Student: What is the starting design, and how does it sit on its target?

The target, a DUF1344 domain-containing protein from Rhodospirillales: MKKLITALSVFAFLGFAGAAHAAEASGRIAMADPGTSTLTLEDGTTFEVVEGVPLDGLAPGTEVTVSYEEQDGKNVATSIAPAQ

The starting binder, a 93-residue minibinder: SKSEQELARTERIIRVLEKLISDDETELAQVQAALALIPDLGSPTAIQLIAAIAQLEAEIAMLEENLARQKKKRVRVIAKVARNRATGHHDNN

Predicted complex (target, then binder):
Amino acid sequence: MKKLITALSVFAFLGFAGAAHAAEASGRIAMADPGTSTLTLEDGTTFEVVEGVPLDGLAPGTEVTVSYEEQDGKNVATSIAPAQ
Amino acid sequence: SKSEQELARTERIIRVLEKLISDDETELAQVQAALALIPDLGSPTAIQLIAAIAQLEAEIAMLEENLARQKKKRVRVIAKVARNRATGHHDNN
């Protein structure tokens, strides 16, 4: 887990998949467009995806968990992982 | 306009990257402080904290590299916006 560890959460560091500081959304992909770096889930939630986050191989219908930050009323995705 | 929308998007990504770097730097300081309290550096806890420090440092380096690329992109996009305004031409929405 590359994101975050706190001193209070030393043991959680090993098994913790998400950071307490990041928002997460889960759902099935409705559309992933590498040309515009945009991801839309089936519930209509749309993300602007940070450069360097891979979008190829993420097909519609794939269930994902998206870590994101809200900025200026937009959801900026910083990671996308298949849900397990 | 299209060029102004591109600038706004680039600036959002920059702000997000700066926040992620700041968050990681805060966590790095907390992990370093926790490690300083561990007297036996061979203990399993100390080994885990040392590994976490290495991971955070690598992530910060990757984020800083991405931030530098985005700041270079911002310079290009600002120039595009200025050219479009100077000619009276706006990119179509």

Tutor: The binder's first helix lies across the target's strands and loops, setting R9, R12, R15 and K19 against an acidic surface, and I13, V16 and L20 against the target's V50, V76 and T78. Its second helix reaches the target's E51 and F13. All structures and outcomes here come from a prediction model, not from measurement.

Student: What does V31A do? Binder V31, in the first helix, has no stable contact with the target.

Tutor: It is predicted to be harmless, with no gain either. The binder repositions, but alanine also makes no lasting contact, so the lost bulk probably matters little. V31 stays.

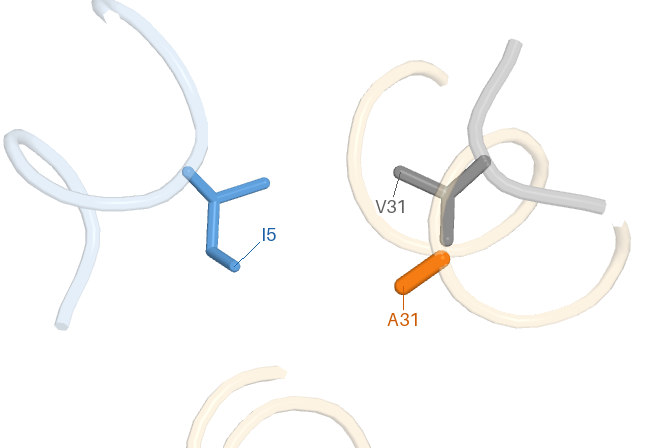
V31A near target I5, with the old side chain in gray, the new one in orange and target residues in blue. These views use one predicted model apiece and draw its polar contacts as dashes; a bond that most other predictions lack is treated as absent in the text.

Student: And M62F, at a second-helix methionine with no consistent target contact?

Tutor: The calculation has no preference, so M62 remains. The pose moves and the new ring grazes target F13, apparently too lightly to count.

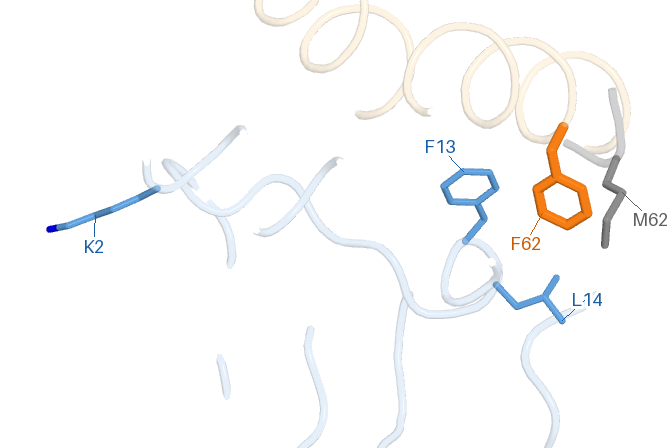
M62F with target K2, F13 and L14.

Student: Binder I13 packs against target V50. What about I13L?

Tutor: That change is predicted to be harmful, and I13 is kept. The model cannot place the variant confidently. Leucine is just as hydrophobic but branches farther from the backbone, so the trouble may be shape.

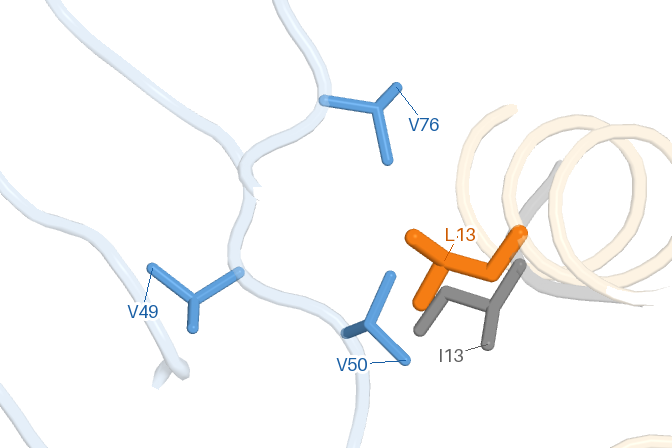
I13L with target V49, V50 and V76.

Student: How does L56D fare? That second-helix leucine makes no steady contact.

Tutor: It comes out level with the parent sequence and is not adopted. The pose changes, but aspartate finds no partner, which may be why the charge is tolerated.

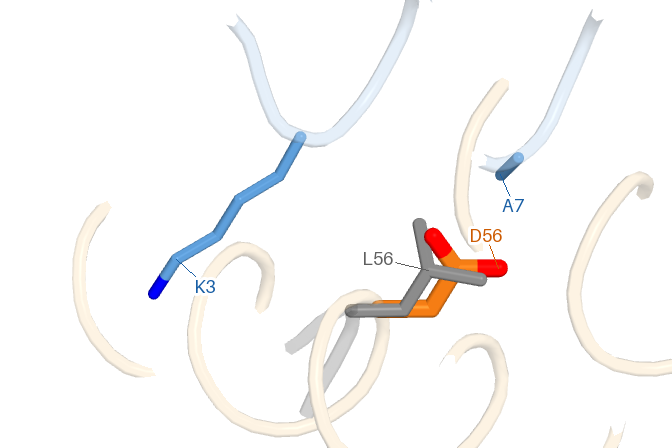
L56D with target K3 and A7.

Student: Binder R12 forms a salt bridge with target E48 and rests against Q71, D72 and K74. What happens with R12K?

Tutor: The calculation strongly disfavors it, and no reliable pose emerges. Lysine keeps the positive charge, so charge alone seems insufficient. Arginine's longer reach and flat guanidinium group, which offers several hydrogen bonds, may be what this site needs.

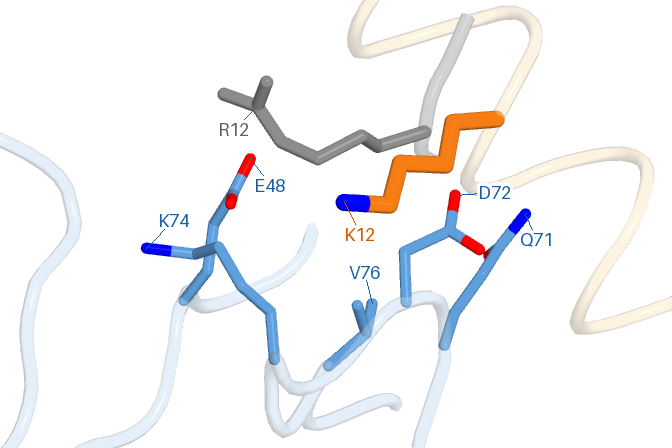
R12K with target E48, Q71, D72, K74 and V76.

Student: What about V16Y, where the binder's valine lies against target E69 and V76?

Tutor: It is predicted to be very harmful, leaving the binder's placement uncertain. A large aromatic ring probably cannot fit where the helix runs close to the strands. V16 stays.

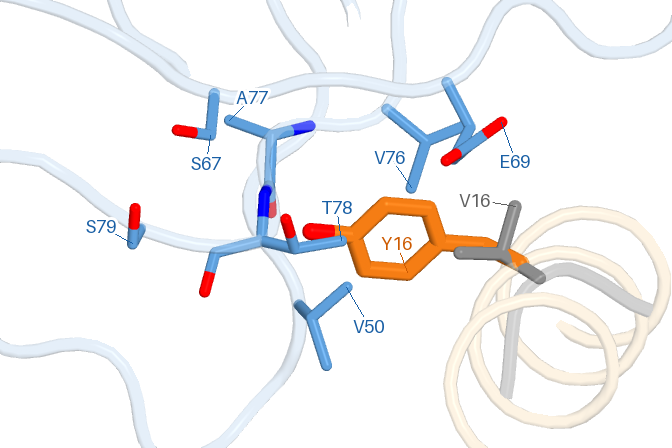
V16Y laid onto the earlier design's pose, with target residues including V50, E69, V76 and T78.

Student: E59D shortens a second-helix side chain that has no lasting target contact. Does it matter?

Tutor: The prediction is essentially unchanged, and E59 is retained. The binder shifts, but aspartate keeps the charge and likewise engages nothing.

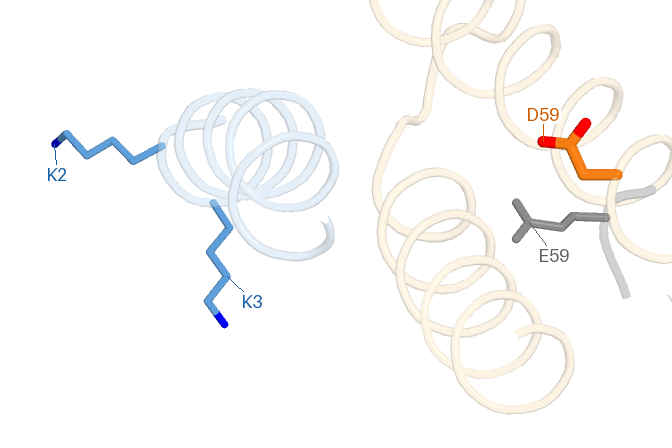
E59D with target K2 and K3.

Student: What does R12E do to the arginine that pairs with target E48?

Tutor: This variant is heavily disfavored and has no trustworthy pose. Glutamate removes the guanidinium and would put a negative charge near target E48 and D72, probably adding repulsion.

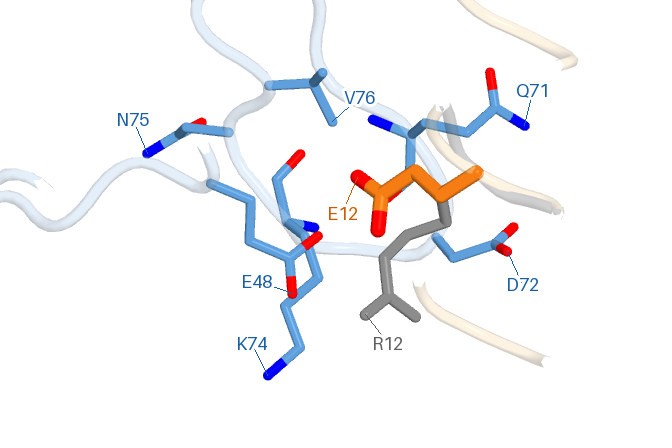
R12E laid onto the earlier design's pose, with target residues including E48, Q71, D72 and K74.

Student: Binder R15 touches target Q71 and forms a salt bridge with D72. How about R15H?

Tutor: The change is predicted to be harmless, though no better, so R15 remains. In an altered pose, histidine loses the salt bridge but packs against Q71 and hydrogen-bonds to it. The new bond may offset the loss.

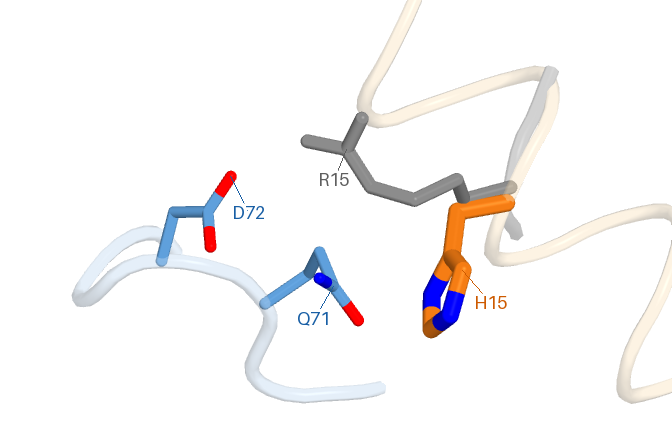
R15H with target Q71 and D72.

Student: And A52V? That second-helix alanine sits against target F13.

Tutor: The calculation neither favors nor disfavors it, and A52 stays. The pose moves and valine holds no steady contact, suggesting that the original one contributes little.

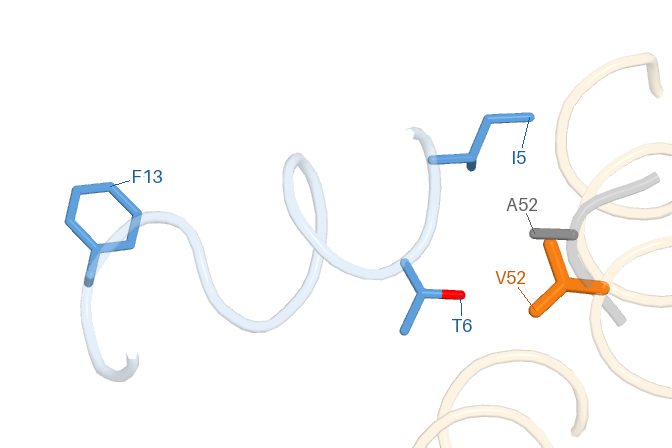
A52V with target I5, T6 and F13.

Student: What about Q30E, at a first-helix glutamine with no regular partner on the target?

Tutor: It makes no appreciable difference to the prediction and is set aside. The binder settles differently, but glutamate also lacks a partner, so its charge probably has little to act on.

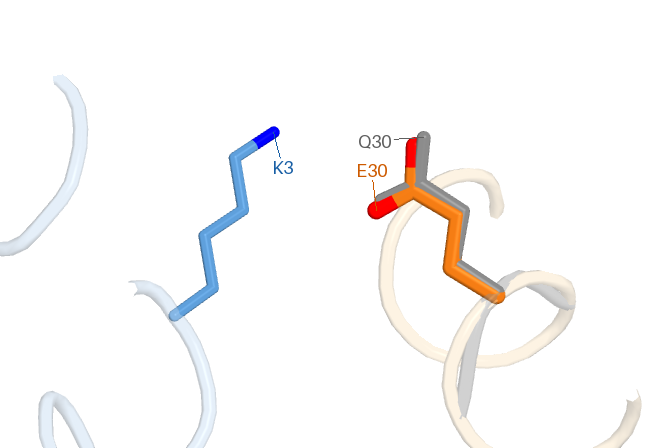
Q30E with target K3, the old binder laid onto the new pose.

Student: How does R12Y fare, replacing the arginine among target E48, Q71, D72 and K74?

Tutor: It is predicted to be severely harmful, with no dependable placement. Tyrosine can hydrogen-bond, but its neutral, rigid ring presumably cannot reproduce arginine's pairing with E48.

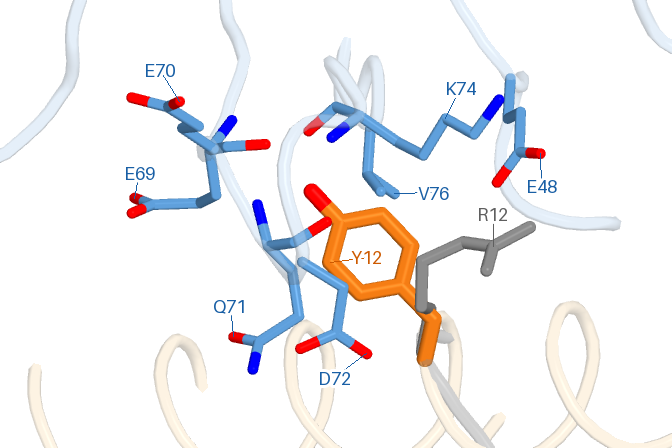
R12Y laid onto the earlier design's pose, with target residues including E48, Q71, D72 and K74.

Student: And R12I, at that same partner of target E48?

Tutor: Isoleucine is strongly disfavored too, again without a convincing pose. It is short and nonpolar. Taken together, the four replacements suggest that the site needs arginine's charge and geometry at once, and R12 stays.

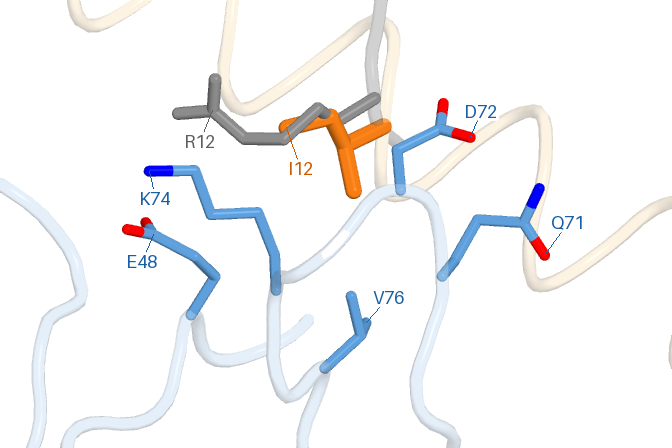
R12I with target E48, Q71, D72, K74 and V76.

Student: Binder Q70, in the second helix, hydrogen-bonds to target E51. What does Q70N do?

Tutor: The calculation strongly favors it, and this variant becomes the parent sequence. Asparagine bonds to the backbone of E51 and packs against that residue. As the pose shifts, binder R12 gains a salt bridge with target D72 and packs against E48 rather than D72. Binder R9 trades its bonds to the backbone of target S37 and V49 for one to the backbone of T36. The shorter amide may draw the loop closer and seat the first helix better.

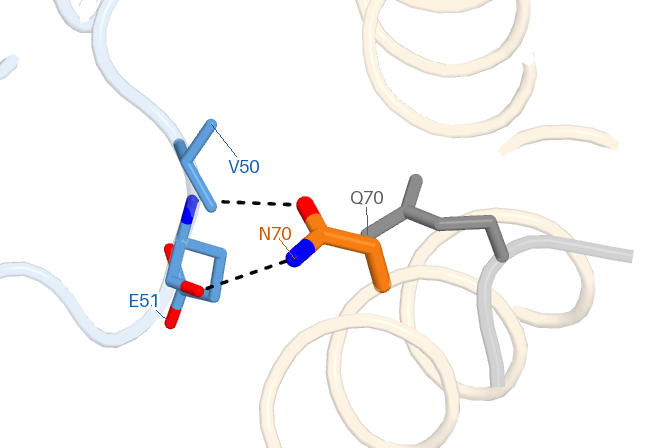
Q70N with target V50 and E51.

Student: On that parent sequence, what about I13H? The binder's isoleucine still lies against target V50.

Tutor: It is predicted to be helpful and is carried forward with Q70N. Histidine keeps V50, adds packing against target E48 and V76, and hydrogen-bonds to E48. Binder R9 regains its bond to the S37 backbone, and R12's packing returns from E48 to D72, while binder N66 and R69 lose their packing against target V50 and G52, respectively. A ring with polar nitrogens probably suits this border between valines and an acid, where leucine, tried in the earlier parent sequence, offers no hydrogen bond.

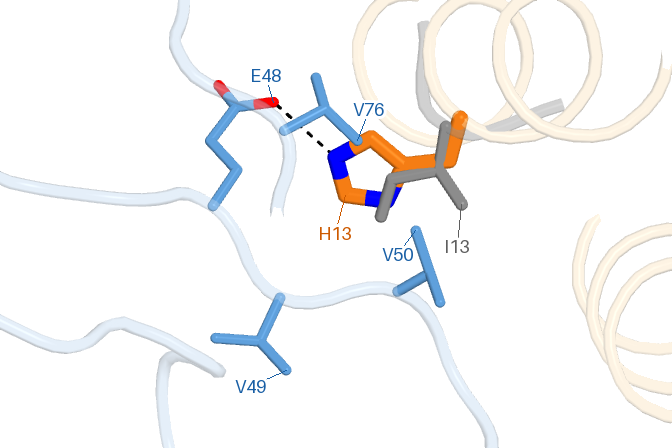
I13H with target E48, V49, V50 and V76.

Student: What happens with L63S? That second-helix leucine just brushes target T78.

Tutor: It is predicted to be harmless but no improvement, so L63 stays. Serine loses the contact, which was probably too faint to matter.

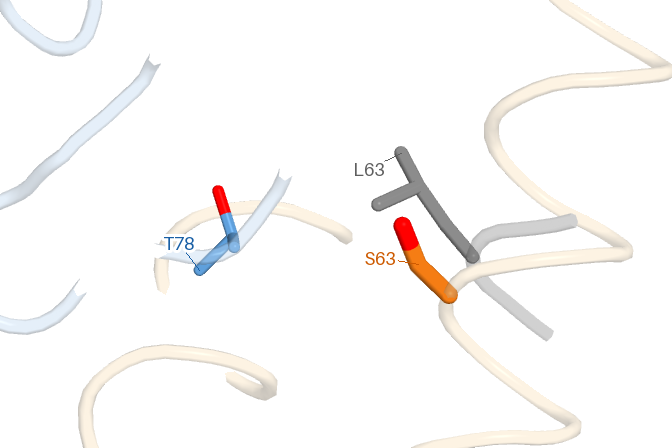
L63S with target T78.

Student: Which design comes out best overall?

Tutor: The one carrying Q70N and I13H, which the calculation favors greatly over the start: SKSEQELARTERHIRVLEKLISDDETELAQVQAALALIPDLGSPTAIQLIAAIAQLEAEIAMLEENLARNKKKRVRVIAKVARNRATGHHDNN

Its interface is confidently predicted. It also has binder E27, Q30, V31, A34, Q48 and L49 against the target's helix, between V10 and A17.

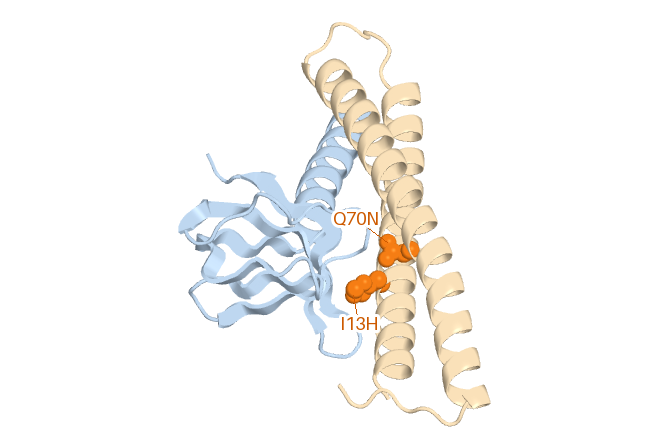
The whole final complex, with the target in pale blue, the binder in pale orange and side chains that differ from the start as orange spheres.

Student: So what does this target want from a binder?

Tutor: The predictions favor arginine at binder position 12, bridging target E48 and D72, and histidine at 13, packing against V50 and V76 while bonding to E48. They favor a compact side chain such as valine at 16, and asparagine's short amide at 70, reaching the backbone of target E51. Binder R9, K19 and L20 add contacts, though none is varied here, and position 15 accepts arginine or histidine.

The changes at binder positions 30, 31, 52, 56, 59, 62 and 63 have little predicted effect, although 30 and 31 are varied only in the starting design, where they lack steady contacts. The predictions argue against leucine at 13, a bulky ring at 16 and replacing R12, even with lysine.